The starting design was a 64-residue helical minibinder, modelled with its first and third helices resting against the nucleic acid-binding protein asmtl from Prymnesiophyceae. All structures and effects on binding described here were computed, not measured.

Target sequence, possibly one domain of the protein: MLSDLNAVRAAHIILASSSPRRVDILNNVMDLRARVVPSTFEEDLVKADYTPAGYVQENARQKALEVYRRLCAAEAPPSLVIGADTVVVADDKILEKPRSTEAATVMLSELSGRSHQVLTGVALVYGAAYGAPPTEDSFAEMTEVDFASLPPELIDAYVASGEPMDKAGSYGIQGMGGSFVTGIRGCYQNVVGFPLHRFCTRLDVDRLRRSGRAGSMESPPV

Starting binder sequence: MITFTELQIRLLGDKELADAFIAFYKERARKLGDEDGYASGQYEMTEALKEFKDEALEEVLAKQ

Predicted structure:
């Protein structure tokens, strides 16, 4: 446990996300010291070609690969690049960030008094030495969330606050949107923005050690 | 006699009251993690808001 954590902290880990919630989970809760390098992948996948789980996994994968390739071209291969993508699913409809306050109101009305799913895709791209392709692993984590019935005046006040505007499904569980939630089944941190438990069980520390060793031997500074 | 919904709306418009509630919620979550040994993530904000309304709200409003 402690030696695994030391190995992880010694590795050159990249988070391909600018999400403050994901940065907090990985760097403050886990103290992984990940370097934040936001992805420039344009999220232009056609939703009809995917299940919701497949959609978030592929978005996460593309974000991680974009950052991995860019860092390999500019620097040394990182030991690990972590990509992530989160959506809300209600009645098989994918709800992303609202594009307007009117859209946020519609999304919250759809979620009112019902259960929905929060899905996060995570991609782990392990660096390889000189010309070898990286090793990839990815997964999707689902958490069920129950909302109370939300009176229209509550929805209006919440949207006016601005809190929904940068969040999938137009709500954040760590803010006042958390008071809408009557139950959760699954990983809470997944609803926040990153499925911490599943990430911990899926992280291949032995592979991470090999990736770090290869990078170290290439060009150690003084 | 403020209702739960009225409190939610009030918190969205009153930063000092919202800060008081968030402090209350974080302290309760911390105590549950320390005393009971189970994850503080099981302490939902909705339950915390009901407790805040019942136990602390009158005193907080009196100080404002």
């Amino acid at each position: 446990m402690l030696s695994d954590l030391n190995a992880v902290r010694a590795a050159h880990i990249i988070l391909a996300s600018s999400s403050p919630r994901r940065v907090d989970i990985l760097n403050n809760v886990m103290d992984l010291r990940a370097r934040v390098v936001p992805s420039t992948f344009e999220e232009d996948l056609v939703k009809a070609d995917y299940t919701p789980a497949g959609y978030v996994q592929e978005n996460a994968r593309q974000k991680a690969l974009e950052v991995y390739r860019r860092l390999c071209a500019a620097e040394a291969p990182p030991s690990l690049v972590i990509g992530a993508d989160t959506v809300v699913v209600a009645d098989d409809k994918i709800l992303e960030k609202p594009r307007s306050t009117e859209a946020a109101t519609v999304m919250l009305s759809e979620l009112s008094g019902r259960s929905h799913q929060v899905l996060t895709g995570v991609a782990l791209v392990y660096g390889a030495a000189y010309g070898a392709p990286p090793t990839e692993d990815s997964f999707a984590e689902m958490t069920e969330v129950d909302f109370a019935s939300l009176p229209p005046e509550l929805i209006d006040a919440y949207v006016a606050s601005g809190e929904p505007m940068d969040k999938a499904g137009s709500y954040g569980i760590q803010g006042m949107g958390g008071s809408f939630v009557t139950g959760i089944r699954g990983c809470y941190q997944n609803v926040v923005g990153f499925p911490l438990h599943r990430f911990c069980t899926r992280l291949d520390v032995d592979r991470l050690r090999r990736s770090g060793r290869a990078g170290s031997m290439e060009s150690p500074p003084v | 006699m403020i209702t739960f919904t009225e409190l939610q709306i009030r918190l969205l418009g009153d930063k000092e009251l919202a800060d008081a509630f968030i402090a209350f919620y974080k302290e309760r979550a911390r105590k549950l993690g320390d005393e009971d040994g189970y994850a503080s993530g099981q302490y939902e904000m909705t339950e915390a808001l009901k407790e805040f309304k019942d136990e602390a709200l009158e005193e907080v409003l009196a100080k404002q």

On binder helix 1, Gln8 lay against target Leu154 and hydrogen-bonded to the backbone and side chain of Ser179. Binder Ile9 met target Glu153, Leu154 and Ala157, Leu11 met Met176, and Leu12 covered Ala157, Tyr158 and Met176. On helix 3, Met45 lay over target Gly175, Gly178 and Ser179, while Thr46 hydrogen-bonded to the backbone of Ser179 and Val181. Throughout, residues numbered up to 64 are the binder's, and higher numbers are the target's.

If Gln8→Glu + Leu12→Arg + Glu44→His were made, binding would probably be severely compromised relative to the start. The mutant could not be placed reliably on the target. Charges at the snug Gln8 site and the largely nonpolar Leu12 site were likelier causes than the change at peripheral Glu44.

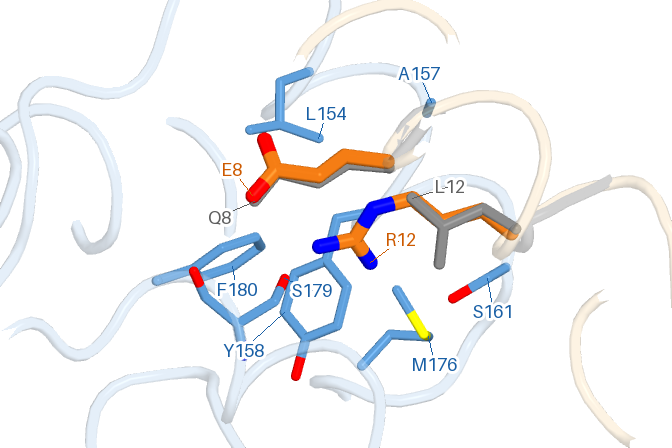
Leu12→Arg and Gln8→Glu laid onto the earlier pose near Tyr158, Met176 and Ser179, with old side chains gray, new ones orange and target residues blue. Here and below, any dashes link polar atoms that lie close in one sampled model; the text goes by what most predictions agree on, which may be fewer bonds.

Here Gln8→Ile + Leu11→Ile + Tyr25→Glu sharply lowered predicted binding and left no dependable binding mode. Isoleucine cannot make Gln8's side-chain hydrogen bonds, which may have mattered more than reshaping the contact with Met176 or replacing Tyr25, a helix 2 residue that only grazed Tyr188.

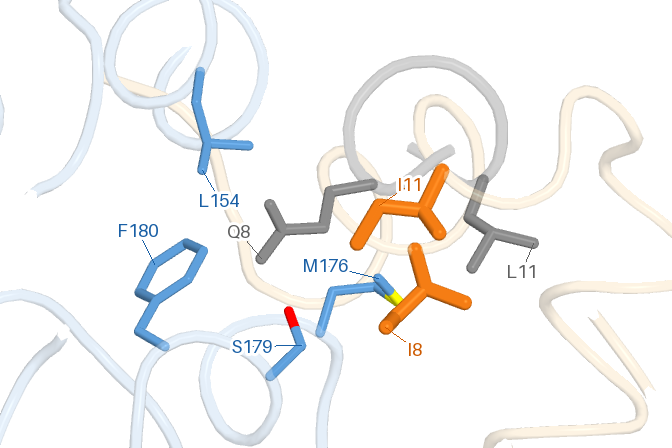
Gln8→Ile and Leu11→Ile laid onto the earlier pose beside target Leu154, Met176 and Ser179.

The Leu11→Met + Ala18→Trp + Gly41→Leu mutant was set against the running best, still the start, and its predicted binding was superior. Met11 kept the contact with Met176, and loop residue 41 still only brushed Tyr188. On helix 2, Trp18 reached Gly175 and Met176, where alanine had made no lasting contact. Its broad ring plausibly buried more surface, although no mutation was tested alone. All three were carried forward.

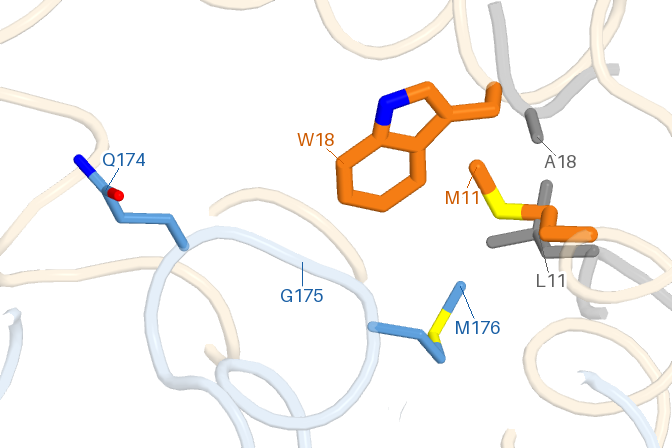
Ala18→Trp and Leu11→Met with target Gln174, Gly175 and Met176.

With Gln8→Met + Met11→Trp + Met45→Val, binding would probably be far weaker than in the running best. No credible complex emerged. Methionine gave up the hydrogen bonds to Ser179, tryptophan may have crowded Met176, and valine may have been too short to cover Gly178 and Ser179.

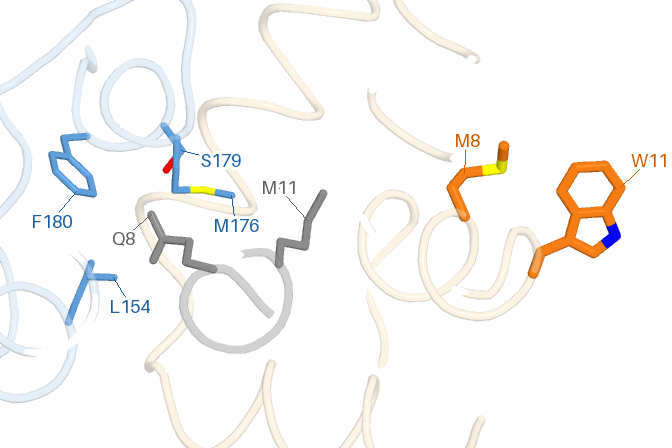
Gln8→Met and Met11→Trp overlaid on the earlier pose near target Leu154, Met176 and Ser179.

Trp18→Ala + Tyr43→Phe + Met45→Ile lowered predicted binding. Loop residue Phe43 gained a contact with Tyr188, and Ile45 added Gln174 while keeping Gly178 and Ser179, but position 18 lost its hold on Gly175 and Met176. Losing the ring, the flexible methionine or both apparently outweighed the new contacts.

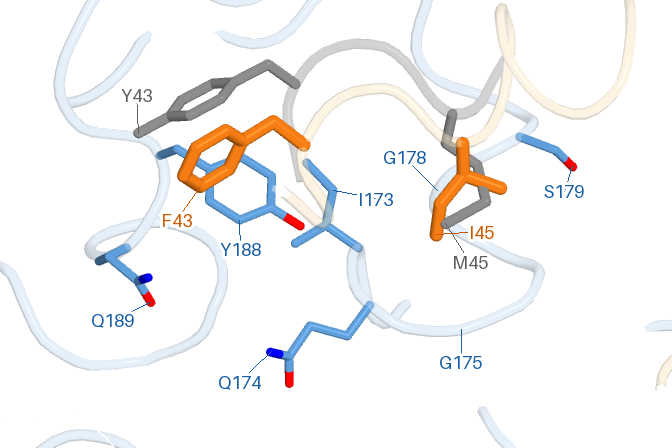
Met45→Ile and Tyr43→Phe with target Gln174, Gly178, Ser179 and Tyr188.

Compared with the running best, the Ile9→Lys + Leu12→Ser + Gln42→Met mutant was predicted to bind far less well. Its position on the target was unresolved. Two nonpolar side chains around Ala157 had become charged or polar, probably undoing the hydrophobic face of helix 1. The effect of replacing Gln42, a loop residue lying against Tyr188, could not be separated.

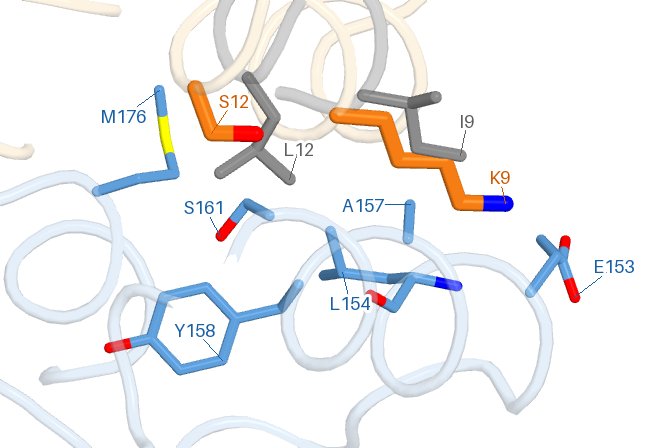
Leu12→Ser and Ile9→Lys laid onto the earlier pose by target Glu153, Leu154, Ala157 and Tyr158.

If Gln8→Val + Tyr38→Phe + Leu41→Pro were introduced, binding would be expected to suffer badly. The mutant found no convincing placement. Loop residues 38 and 41 had made little or no target contact, which pointed to the loss of Gln8's hydrogen bonds, though proline could also have distorted the loop.

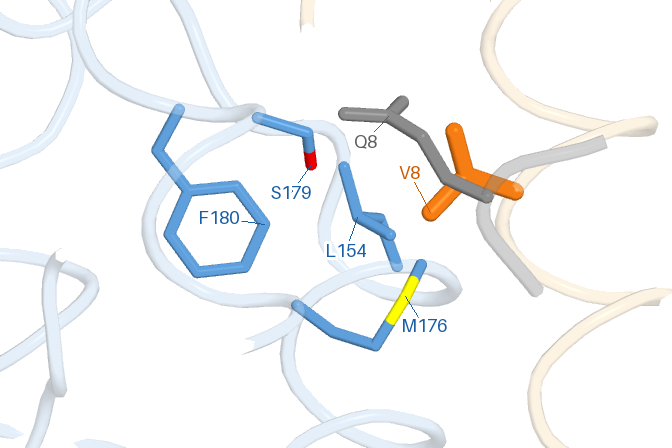
Gln8→Val with target Leu154, Met176, Ser179 and Phe180.

Here Thr5→Met alone reduced computed binding. Both side chains rested on Pro151 from helix 1, and binder Leu12 even gained a contact with Ser161, so the contacts did not explain the decline.

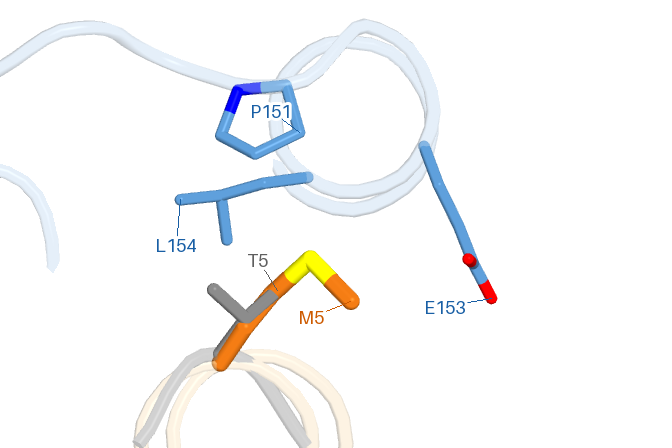
Thr5→Met with target Pro151, Glu153 and Leu154.

The Phe4→Lys + Leu12→Ser + Gln42→Leu mutant was set against the running best, and its modelled binding was far inferior. No reliable arrangement was obtained. Phe4 on helix 1 had only skimmed Ser179, and Gln42 had met Tyr188. Suspicion again fell on serine, which is too small and polar to cover Ala157, Tyr158 and Met176 as leucine had.

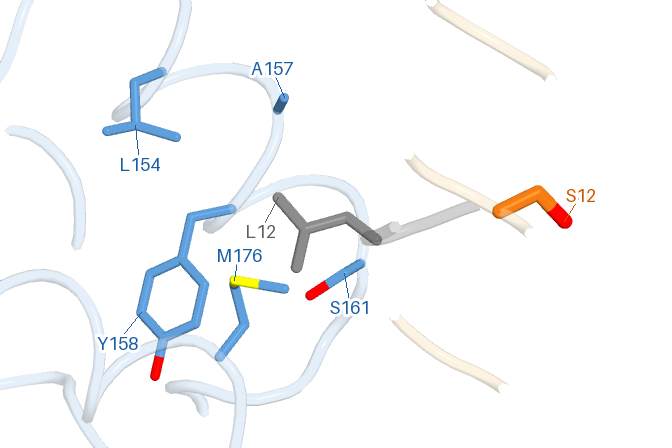
Leu12→Ser overlaid on the earlier pose near target Ala157, Tyr158 and Met176.

Were Ile9→Thr + Leu12→Ile + Gln42→Tyr made, predicted binding would be heavily compromised. Although position 12 stayed hydrophobic, the binder had no well-defined seat. That site may need leucine's particular shape, but polar threonine beside Leu154 or bulky tyrosine near Tyr188 could also have been responsible.

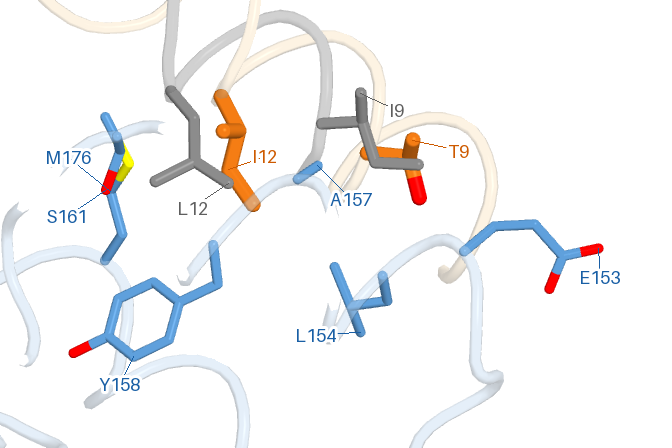
Leu12→Ile and Ile9→Thr with target Leu154, Ala157, Tyr158 and Met176.

Met45→Thr by itself lowered predicted binding. Threonine still touched Gly178 and Ser179, so no lost partner accounted for the result. Methionine's long, flexible side chain may simply have fitted those small residues more closely.

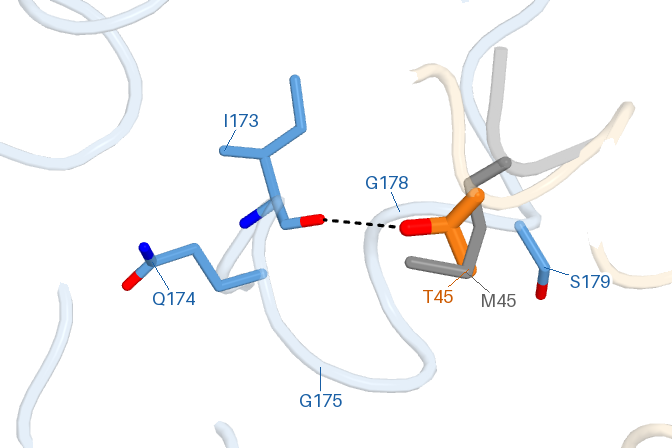
Met45→Thr with target Gly175, Gly178 and Ser179.

Against the running best, the Leu12→Asp mutant was far inferior in predicted binding. This one mutation sufficed to leave the binder without a trustworthy placement. Burying a carboxylate against Ala157, Tyr158 and Met176 would strip it of water with no opposite charge in return, a likely reason for the loss.

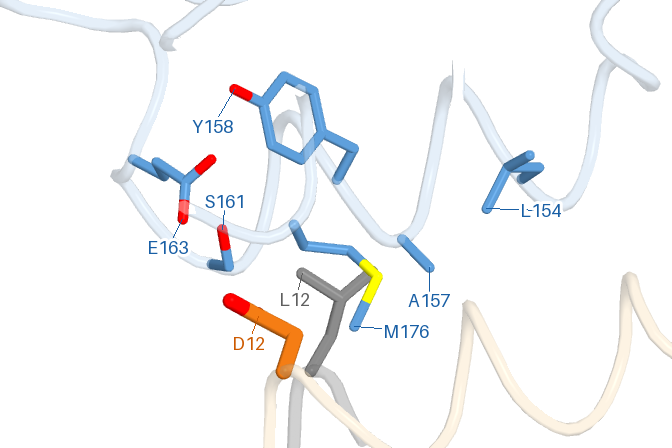
Leu12→Asp laid onto the earlier pose among target Ala157, Tyr158, Glu163 and Met176.

If Met45→Arg were made, binding would be expected to weaken. Arginine kept Gly178 and formed a hydrogen bond to the backbone of Gln174, but lost Ser179. The new bond seemingly did not repay the loss of methionine's nonpolar packing.

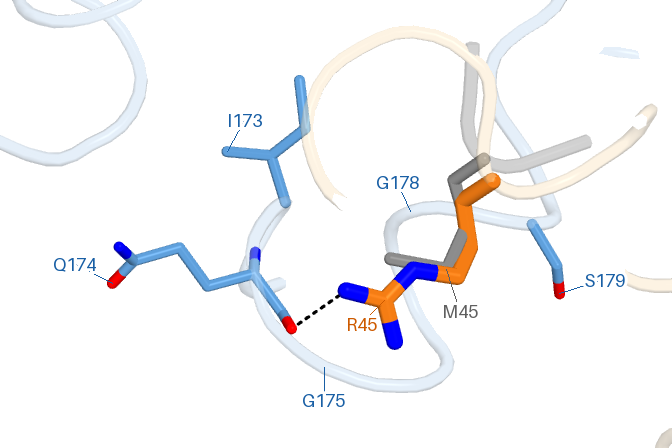
Met45→Arg with target Gln174, Gly178 and Ser179.

Here Leu41→Gly + Thr46→Tyr + Gln64→Arg raised predicted binding. Thr46 had hydrogen-bonded to the backbone of Gly178, Ser179 and Val181. Tyrosine gave up those bonds, stayed against Ser179 and reached Ala148 and Thr182. The restored Gly41 lightly touched Ile184 and Tyr188, and terminal residue 64 had no stable contact before or after. The ring's wider coverage was the likeliest explanation, though it was not isolated. This mutant became the running best.

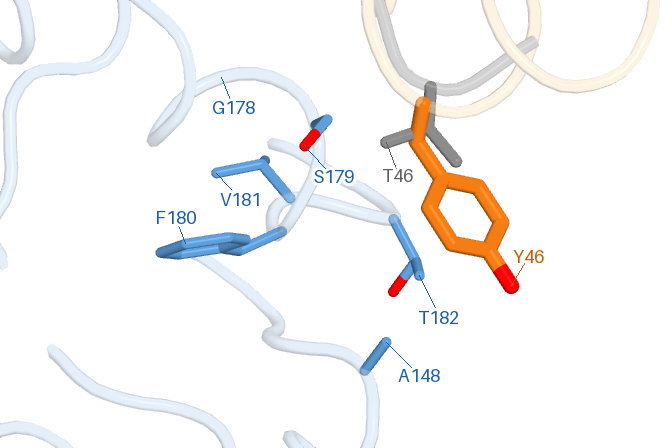
Thr46→Tyr with target Ala148, Ser179, Val181 and Thr182.

The Glu44→Ser mutant was set against that design, and its computed binding was superior. In the loop before helix 3, glutamate had grazed Val181, and serine grazed both Val181 and Thr182. Such faint contacts explained little, but removing a charge from the interface rim may have helped. The mutation was kept.

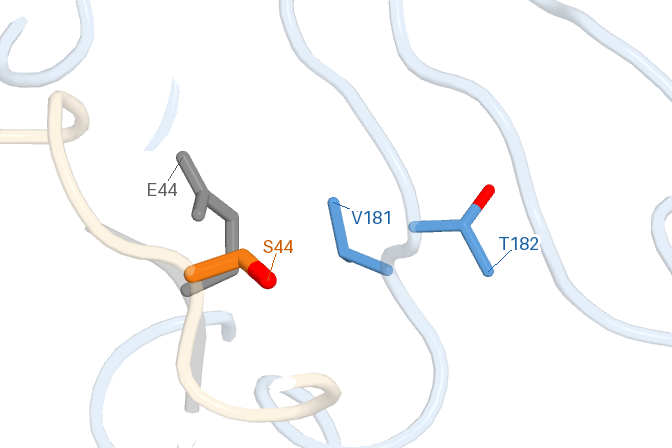
Glu44→Ser with target Val181 and Thr182.

With Gln8→Val + Arg10→Glu + Tyr46→Pro, predicted binding would fall steeply. The complex could not be modelled with any certainty. Valine removed the hydrogen bonds to Ser179, while proline removed the ring over Ala148 and Thr182 and may have disturbed helix 3. Arg10 on helix 1 had made no persistent target contact.

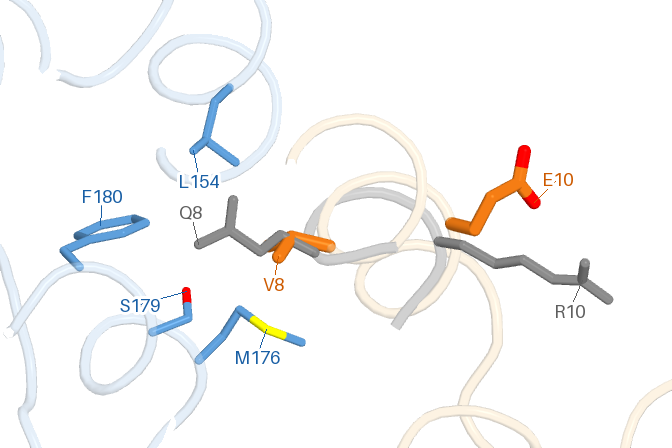
Gln8→Val and Arg10→Glu with target Leu154, Met176 and Ser179.

The best design overall carried Leu11→Met + Ala18→Trp + Glu44→Ser + Thr46→Tyr + Gln64→Arg. It was predicted to bind far better than the start, with a confidently modelled interface that also placed binder Ala39 against target Tyr188.

Its sequence: MITFTELQIRMLGDKELWDAFIAFYKERARKLGDEDGYASGQYSMYEALKEFKDEALEEVLAKR

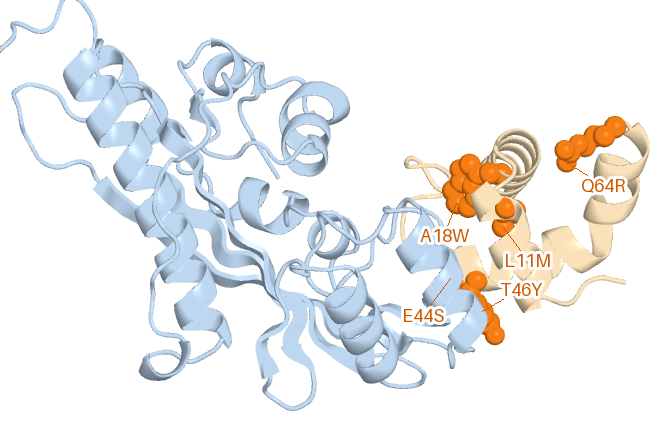
The whole final complex, with the target pale blue, the binder pale orange and side chains that differ from the start as orange spheres.

For this target, the predictions favored a helix 1 with Gln8 hydrogen-bonded to Ser179 and nonpolar Ile9, Met11 and Leu12 covering the patch formed by Leu154, Ala157, Tyr158 and Met176. Every mutant that replaced Gln8 or Leu12 fared far worse, although only Leu12→Asp was tested alone. Threonine was preferred to methionine at position 5 beside Pro151, and methionine to threonine or arginine at position 45 over Gly178 and Ser179. The better designs extended the interface with aromatic rings, Trp18 on Gly175 and Met176 and Tyr46 on Ala148 and Thr182, each introduced alongside other mutations, and small, neutral serine suited position 44. The predictions argued against putting charged or small polar residues on the hydrophobic patch, giving up the hydrogen bonds of Gln8, or trading Met45's packing for a polar contact.